# Shaping a nanobody against a peptidase S26 domain protein

Target, a peptidase S26 domain-containing protein from Sphingomonadaceae: MSGLSTPRSEALLQPLGTQARAEKRRFRNRLVIAALASFWVGALGQTAAMPPLPLLVWNASASAPMGLYWVNRKRELLPGETVIARMPYAWREFAAARRYLPSNVPLVKRVAASNGQQVCGLGPLIFIDGVPTVERRLRDGQGRPMPWWEGCWRLRHGQYFLLMKDSPESFDGRYFGITGGADIIGPARRIWAR

Starting nanobody: QVQLVESGGGLVQPGGSLRLSCVDSRSISSSYSKNWYRQAPGKERELVAALFGRSITDYADSVKGRFTISRDNAKNTVYLQMRDLKPEDTAVYYCNLFGPVETEGSPWGQGTQVTVSS

This is the structural model for those sequences.
Amino acid sequence: MSGLSTPRSEALLQPLGTQARAEKRRFRNRLVIAALASFWVGALGQTAAMPPLPLLVWNASASAPMGLYWVNRKRELLPGETVIARMPYAWREFAAARRYLPSNVPLVKRVAASNGQQVCGLGPLIFIDGVPTVERRLRDGQGRPMPWWEGCWRLRHGQYFLLMKDSPESFDGRYFGITGGADIIGPARRIWAR
Amino acid sequence: QVQLVESGGGLVQPGGSLRLSCVDSRSISSSYSKNWYRQAPGKERELVAALFGRSITDYADSVKGRFTISRDNAKNTVYLQMRDLKPEDTAVYYCNLFGPVETEGSPWGQGTQVTVSS
């Protein structure tokens, strides 16, 4: 076996292998760029489709994981799902004046309770089906009074109770109450994290 | 469908008093938030007073100490007691109510005119 033909063959193959790796990397980079371009076209299409159902929503709020969300068609939702919703009508001017959320910006929250479940606001505690779930504060971080409701309500079809259980500062159903189906935009999934 | 009727406005001299009423044909619960807004000519509508739950109140700085929001659940009525009225309080006053259950938004009504002038 000749060592000369083996070294020559390897020397010739090394440049060819290097070219194949460079072409693979360029192809992969083009695929990544195409994916990013498609994402931006989708994001622009989402904004151009308003007021129809938005397809993509950016969340900069700390109350939910930040990033880009894909919004699916509205359907019946279950506890644990992430949803995009409009704040209930009566609270929009209030929340905007408090600088909690601009009046035209949708909420990104989780369904904590749905049809058939009971929600109660009793003092500082919010109960779902008799289980203490979150606390609420009488005053916001600037000492201003928080909205407050008390009593127990059983959710009907199309009604949802929206909470961010891990976010004590969230302006959600613990303050503004039950969200109706007309204010639900749709279930959402985070597709890009930051 | 929610129908809110504001009343009790009128013409009053500076320093005078008025009591505005907001009646809902349905029962008003202590669970409902009760709000009064006003809109002066050429200005944006502003929140004047809010009553949250049983006893939590919030007022615009311009009316603190002069205006008092209250309710009478037996009469399904929310009140705005206005004292020491000033010309800058001249506006159309609107009420708005909502509860912890889904309410289809109440349209803004005609409101009640309050005019404070000599």
């Amino acid at each position: 076996m000749s060592g000369l033909s083996t070294p020559r063959s390897e020397a010739l193959l090394q440049p060819l292998g290097t070219q194949a790796r460079a072409e693979k990397r360029r192809f992969r980079n083009r695929l990544v760029i195409a994916a990013l371009a498609s994402f931006w076209v989708g994001a622009l299409g989402q904004t151009a489709a308003m007021p129809p159902l938005p397809l993509l929503v950016w969340n900069a709020s700390a109350s939910a994981p930040m990033g880009l969300y894909w919004v699916n068609r509205k359907r019946e939702l279950l506890p644990g799902e992430t949803v995009i919703a409009r704040m209930p009508y009566a609270w929009r001017e209030f929340a905007a004046a408090r600088r909690y959320l601009p009046s035209n910006v949708p909420l990104v929250k989780r369904v904590a309770a749905s049809n058939g479940q009971q929600v109660c606001g009793l003092g500082p505690l919010i109960f779902i089906d008799g289980v203490p779930t979150v606390e609420r504060r009488l005053r916001d971080g600037q000492g201003r009074p928080m909205p407050w409701w008390e009593g127990c309500w059983r959710l009907r079809h199309g009604q949802y109770f929206l909470l961010m259980k891990d976010s004590p500062e969230s302006f959600d159903g613990r303050y503004f109450g039950i969200t109706g189906g007309a204010d639900i935009i749709g279930p959402a999934r985070r597709i890009w994290a930051r | 469908q929610v129908q809110l009727v504001e009343s009790g406005g009128g013409l009053v001299q500076p320093g005078g008093s008025l009591r505005l009423s907001c009646v809902d044909s349905r029962s008003i619960s202590s669970s409902y938030s009760k709000n009064w807004y006003r809109q002066a000519p050429g200005k944006e509508r502003e929140l004047v007073a809010a009553l949250f739950g049983r006893s939590i109140t919030d007022y615009a700085d311009s009316v603190k100490g002069r205006f008092t929001i209250s309710r009478d659940n037996a009469k399904n009525t929310v009140y705005l007691q206005m004292r020491d009225l000033k010309p800058e309080d001249t506006a159309v006053y609107y009420c708005n109510l909502f509860g912890p259950v889904e309410t289809e938004g109440s349209p803004w009504g005609q409101g009640t005119q309050v005019t404070v002038s000599s």

The site on the target combines a helical stretch (A90, W91, F94, R98), loops (R139, P145 to W149, F176 to I178) and a strand bearing W153. The nanobody meets it with all three binding loops, CDR1 to CDR3.

Numbering is sequential along each chain rather than by an antibody scheme, and residues are the binder's unless called the target's. Every structure and binding outcome here is computed, not measured.

## Trial 1

What is the expected affinity change for S33T?

Prediction: None to speak of. Serine and threonine both rest against target W91 from CDR1, and the added methyl group finds no new partner. The starting sequence remains the working design.

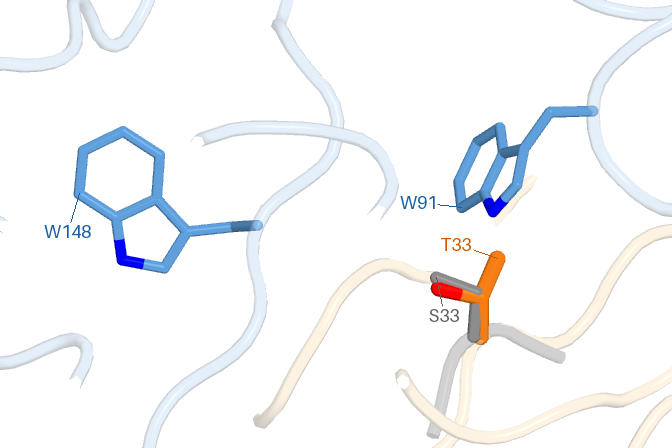
S33T beside target W91 and W148, with the old side chain gray, the new one orange and target residues blue. These views use one predicted model apiece and draw its polar contacts as dashes; the text counts only contacts that most of the models share.

## Trial 2

With S31M, I56V and T57A, is binding tightened or loosened?

Prediction: Loosened, by the look of it. In the working design, S31 hydrogen-bonds to the backbone of target E150 and lies against target W153. In CDR2, I56 meets target W148 and T57 grazes target P145. The variant cannot be placed reliably, but losing the serine hydroxyl or trimming CDR2 could explain the drop.

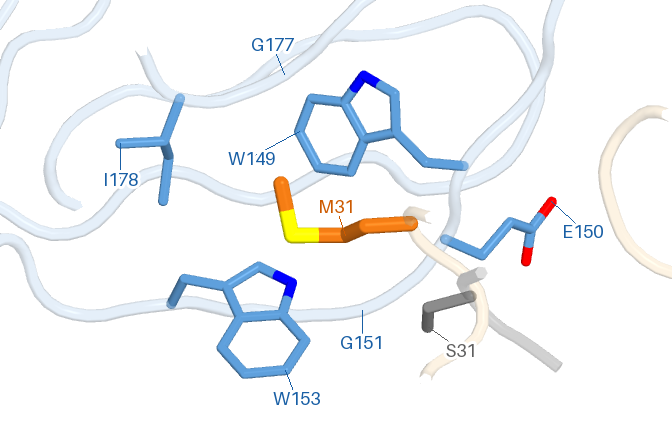
S31M with target W149, E150 and W153.

## Trial 3

In which direction do S31L, F52K and P100G push binding?

Prediction: Downward. F52 of CDR2 nestles among target W91, F94 and M146 to W148, while P100 of CDR3 lies against target W149 and W153. No dependable pose emerges. Plausible costs are a charge in nonpolar surroundings, a floppier CDR3 and the loss of the S31 hydrogen bond.

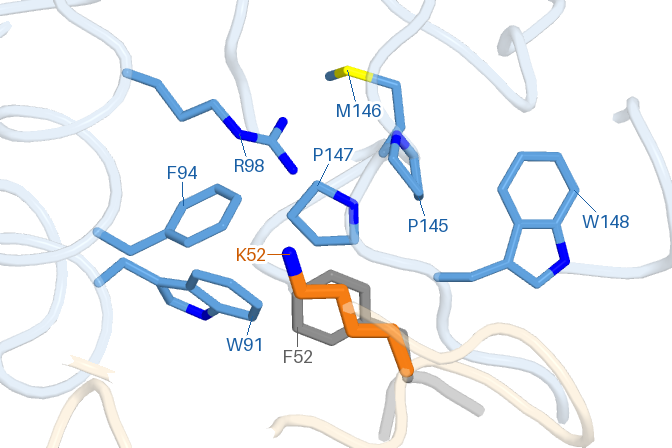
F52K laid onto the earlier pose, with target W91, F94 and P145 to W148.

## Trial 4

Is I56K an upgrade or a downgrade from the working design?

Prediction: Essentially a lateral move. Isoleucine leans on target W148, whereas lysine only brushes target L138, and the binder shifts. F52 trades target M146 and P147 for target L138, L47 replaces D58 against target P145, and Y32 reaches target W153. Gains and losses appear to cancel, and I56 stays.

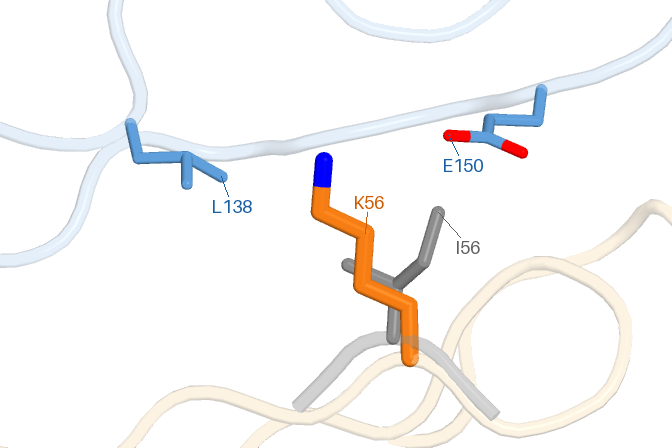
I56K with target L138 and E150, the old binder laid onto the new pose.

## Trial 5

What affinity change is expected from S31G, D58S and P100F?

Prediction: A decrease. Glycine lacks the hydroxyl of S31, and serine cannot reproduce the salt bridge from D58 in CDR2 to target R98. Phenylalanine may also disturb the backbone hydrogen bond between position 100 and target I178. With the variant's placement uncertain, these remain inferences.

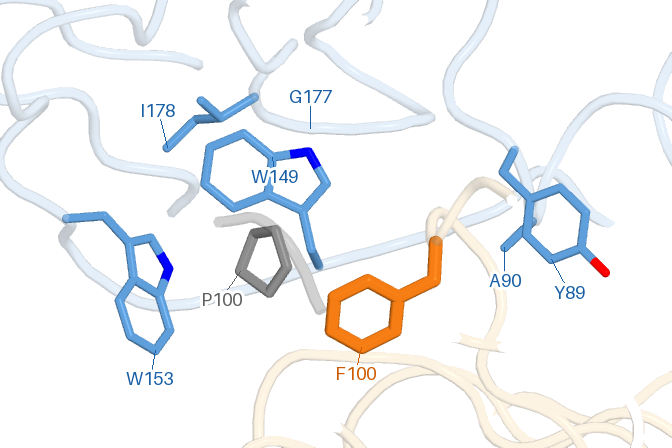
P100F superimposed on the earlier pose, with target W149, W153 and I178.

## Trial 6

Do I56D, F98P and G99Q tighten or loosen binding?

Prediction: They tighten it greatly, and all three enter the working design. Position 56 leaves target W148 to form a salt bridge with target R139 and rest on target P145. In CDR3, P98 keeps phenylalanine's partners, target A90 and W91, while Q99 grazes target F176 where glycine has no steady contact.

Elsewhere, Y32 gains target W148 and W149 and framework Y37 gains target E93, although S31 loses its hydrogen bond and F52 leaves target W148. Charge pairing and a stiffer CDR3 may both help, but this trial cannot separate them.

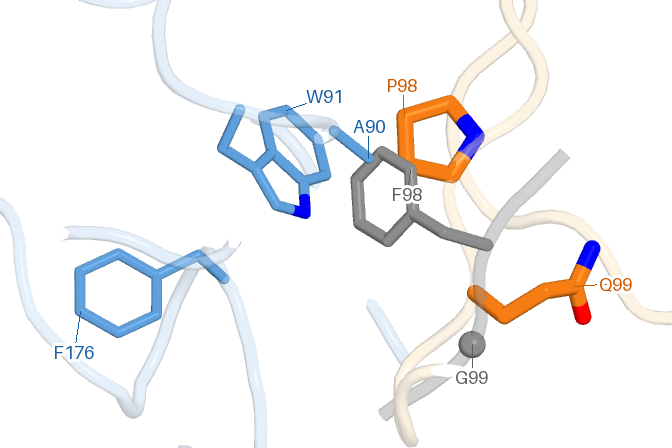
F98P and G99Q with target A90, W91 and F176.

## Trial 7

Which way do Y32P, N35D and P98I move binding?

Prediction: Upward, and all three are carried forward. In CDR1, Y32 lies along target W148 to E150, whereas P32 spans target W91 and W149. Proline rings often sit well against tryptophan. Position 35 still skims target F94, and position 98 still meets target A90 and W91. R54 gains a hydrogen bond to the backbone of target M146 as F52 loses touch with that residue. No single substitution can take the credit.

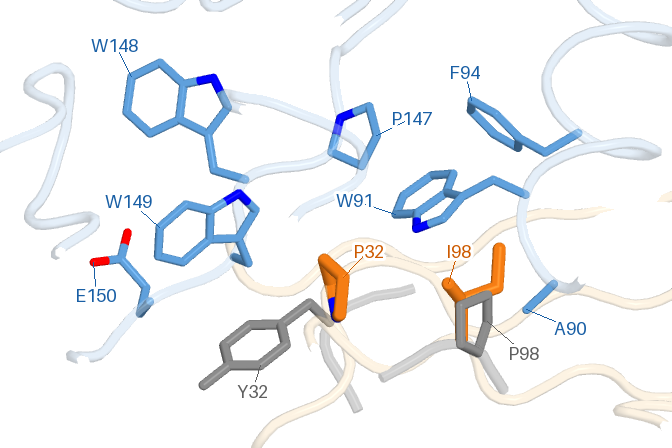
Y32P and P98I with target A90, W91 and W148 to E150.

## Trial 8

Should F52K, D56T and V101L together count as an upgrade or a downgrade?

Prediction: A large downgrade. Beforehand, F52 contacts target F94, P145 and P147, D56 rests on target P145, and V101 of CDR3 meets target W153. The variant has no trustworthy pose. Lysine in a nonpolar patch is again a suspect, though not the only one.

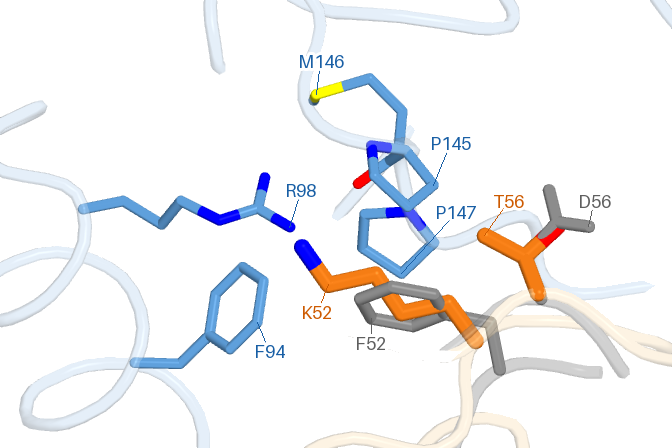
F52K and D56T laid onto the earlier pose, with target F94, R98 and P145 to P147.

## Trial 9

How is affinity expected to change with R54Q, D58E and P100N?

Prediction: It falls sharply, and the binding geometry becomes uncertain. In the working design, R54 of CDR2 lies along target L138 and W148 and bonds to the backbone of target M146. D58 pairs with target R98, and P100 fits against target W149 and W153. Glutamate keeps the charge but alters the reach, and polar asparagine probably suits the tryptophans poorly.

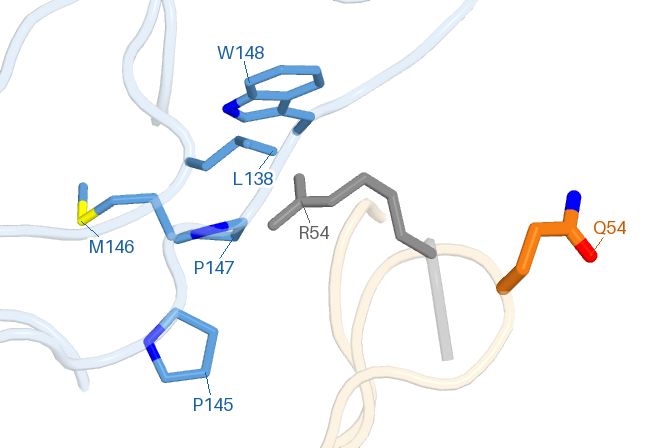
R54Q overlaid on the earlier pose, with target L138, M146 and W148.

## Trial 10

With I98P, is binding tightened or loosened?

Prediction: Tightened, it seems, so proline returns to the working design. Both residues contact target A90 and W91, suggesting that the benefit lies in proline's constrained backbone. P32 adds target P147 and W148, and F52 regains target M146 as R54 loses its hydrogen bond there. The gain in trial 7 therefore appears to come from Y32P, N35D or both, despite P98I.

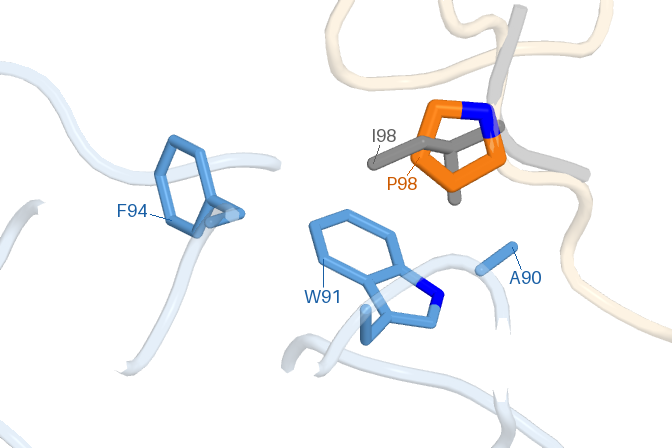
I98P with target A90, W91 and F94.

## Trial 11

In which direction do D56N, N96D and V101I push binding?

Prediction: Steeply downward, with no reliable pose. Neutral asparagine cannot keep the salt bridge from D56 to target R139. N96 in CDR3 hydrogen-bonds to the backbone of target A90, probably as a donor, a role aspartate cannot fill. Isoleucine also adds bulk where V101 meets target W153 and I178. Any of these could contribute.

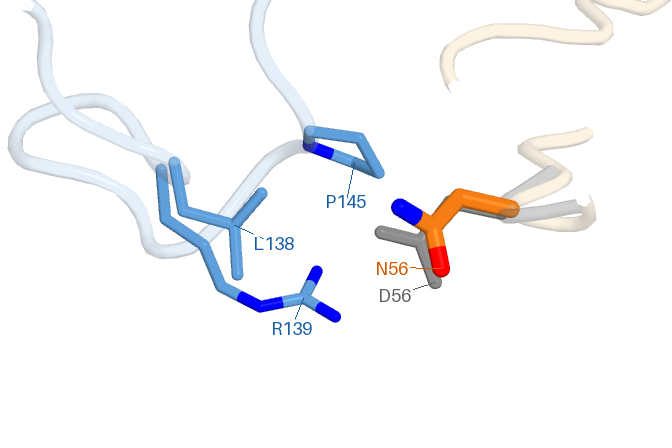
D56N laid onto the earlier pose, with target L138, R139 and P145.

## Trial 12

Is the variant with D56L, P98N and S106D a step up or down?

Prediction: A long step down. It removes the charge facing target R139 and the proline against target A90 and W91, and adds an acid where S106 of CDR3 brushes target Y89. The variant's own contacts are too uncertain to identify the cause.

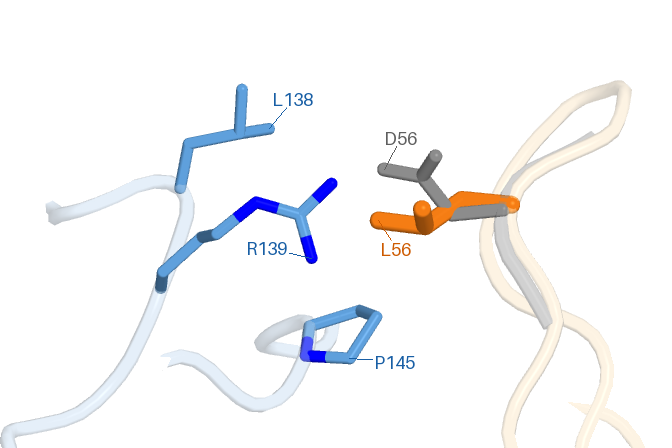
D56L superimposed on the earlier pose, with target L138, R139 and P145.

## Trial 13

What is the expected affinity change for D35T, P100D and S106N?

Prediction: A large decrease. D100 loses proline's contacts with target W149 and W153 and the backbone bond to target I178, consistent with an acid suiting this aromatic surface poorly. T35 drifts from target F94, while N106 still grazes target Y89. The binder shifts and P32 leaves target W91 and P147. A new salt bridge from E102 to target R156 evidently does not compensate.

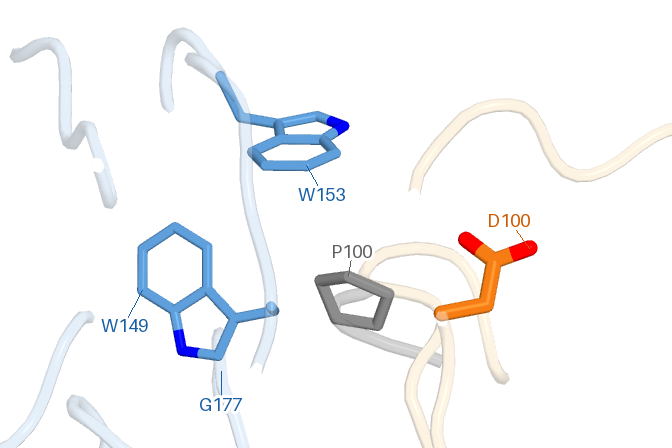
P100D with target W149, W153 and G177.

## Trial 14

Do D35K, F52Y and D58E tighten or loosen binding?

Prediction: They loosen it greatly. Yet E58 keeps the salt bridge to target R98, Y52 retains phenylalanine's partners except target P147, and K35 lightly touches target W91 as well as F94. S33 loses target W91 and Y37 loses target E93 and F94, but S30, P32 and T103 gain contacts. These mixed changes do not readily explain so large a drop.

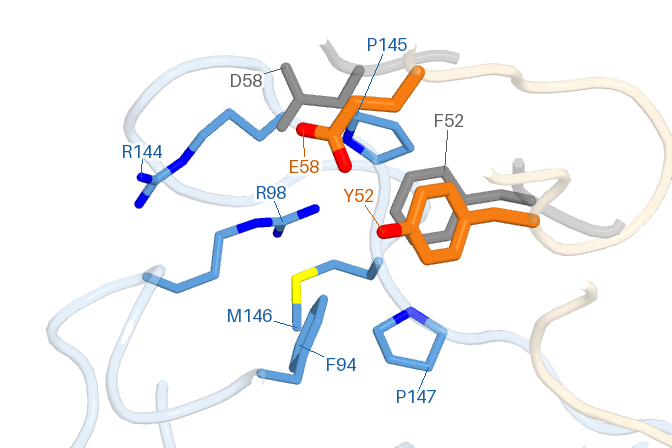
F52Y and D58E with target F94, R98 and P145 to P147.

## Trial 15

Which way do R54E, D56P and P100R move binding?

Prediction: Far downward, and no pose is convincing. By now R54 has no stable target contact to lose. The likelier costs are removing the D56 salt bridge to target R139 and putting a long, charged chain where compact P100 meets target W149 and W153.

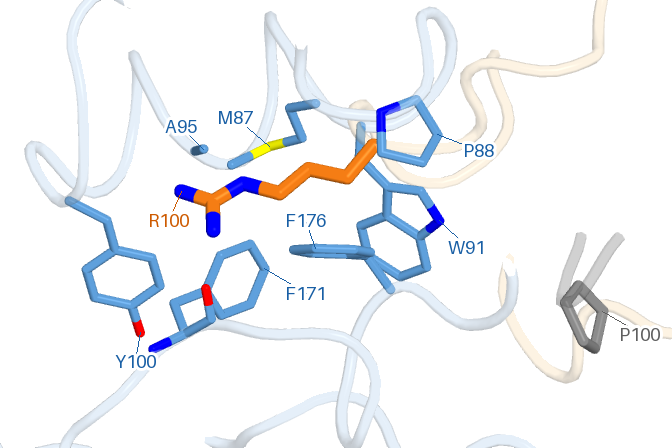
P100R laid onto the earlier pose, with target W91, F171 and F176.

## Trial 16

Should P98F be considered an upgrade or a downgrade?

Prediction: A large downgrade, and the variant cannot be placed with confidence. Phenylalanine contacts target A90 and W91 in the starting design, just as proline does now, so touching them seems insufficient. This lone substitution isolates the value of P98 in the working design, plausibly its compact size or its hold on the shape of CDR3.

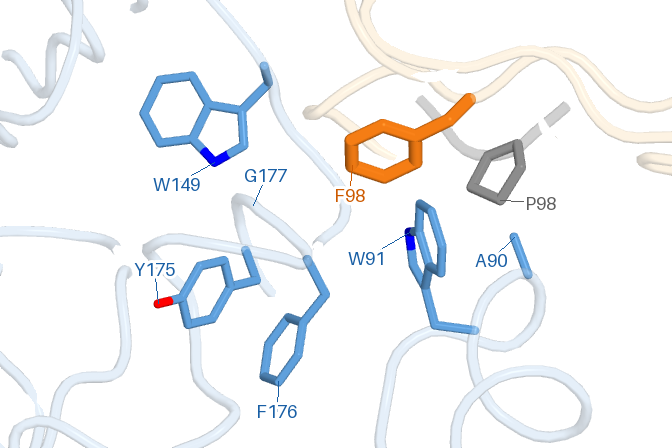
P98F with target A90, W91, W149 and F176.

## Trial 17

What affinity change is expected from D35F, R54L and T57V?

Prediction: A decrease. F35 presses against target W91 and F94, where aspartate only skims the latter. L54 newly brushes target W148, and V57, like threonine, grazes target P145. However, P32 loses target W91 and P147, so the added ring may gain its contacts at a neighbor's expense.

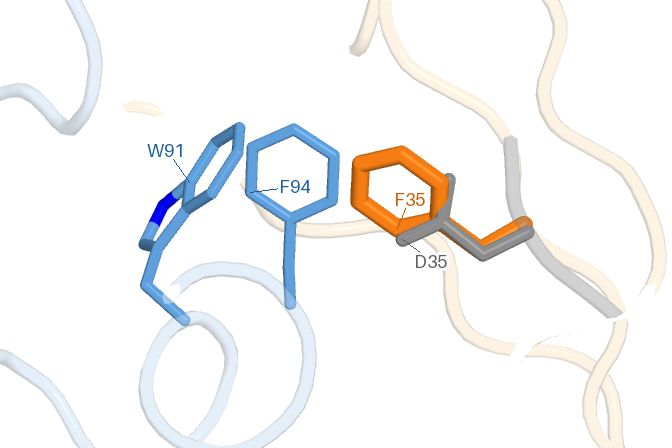
D35F with target W91 and F94.

## What this target wants

The best design comes from trial 10. It carries Y32P, N35D, I56D, F98P and G99Q, has a confidently modelled interface, and is predicted to bind far better than the start.

Final nanobody: QVQLVESGGGLVQPGGSLRLSCVDSRSISSSPSKDWYRQAPGKERELVAALFGRSDTDYADSVKGRFTISRDNAKNTVYLQMRDLKPEDTAVYYCNLPQPVETEGSPWGQGTQVTVSS

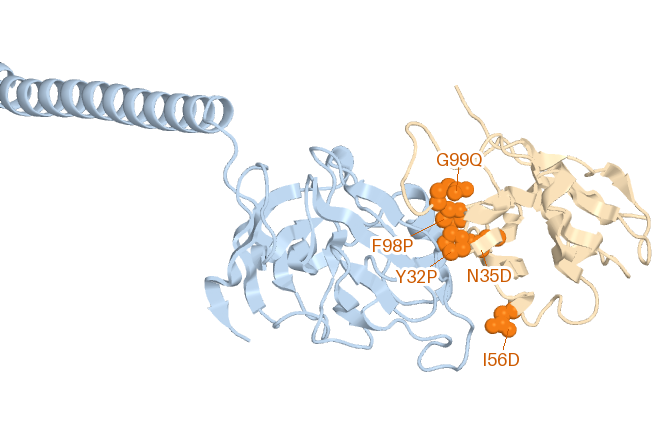
The final complex, with the target pale blue, the binder pale orange and side chains that differ from the start as orange spheres.

The predictions favor compact, rigid, nonpolar residues against the target's tryptophans. The clearest case is P98 on target A90 and W91, which beats isoleucine and phenylalanine in single substitutions. P32 lies among target W91 and P147 to W149, while P100 and V101 cover target W153. F52 supplies a nonpolar aromatic ring between target F94 and P145 to P147.

Around this core, the favored design pairs D56 with target R139 and D58 with target R98, while N96 and Y37 hydrogen-bond to the target's helical backbone. Position 33 accepts serine or threonine in the starting design.

The predictions disfavor replacing P98. They also disfavor variants that replace P100, F52, D56 or D58, although those changes always come with others, so the individual costs are uncertain. Extra bulk or a new salt bridge is not expected to help when it comes with poorer packing around target W91.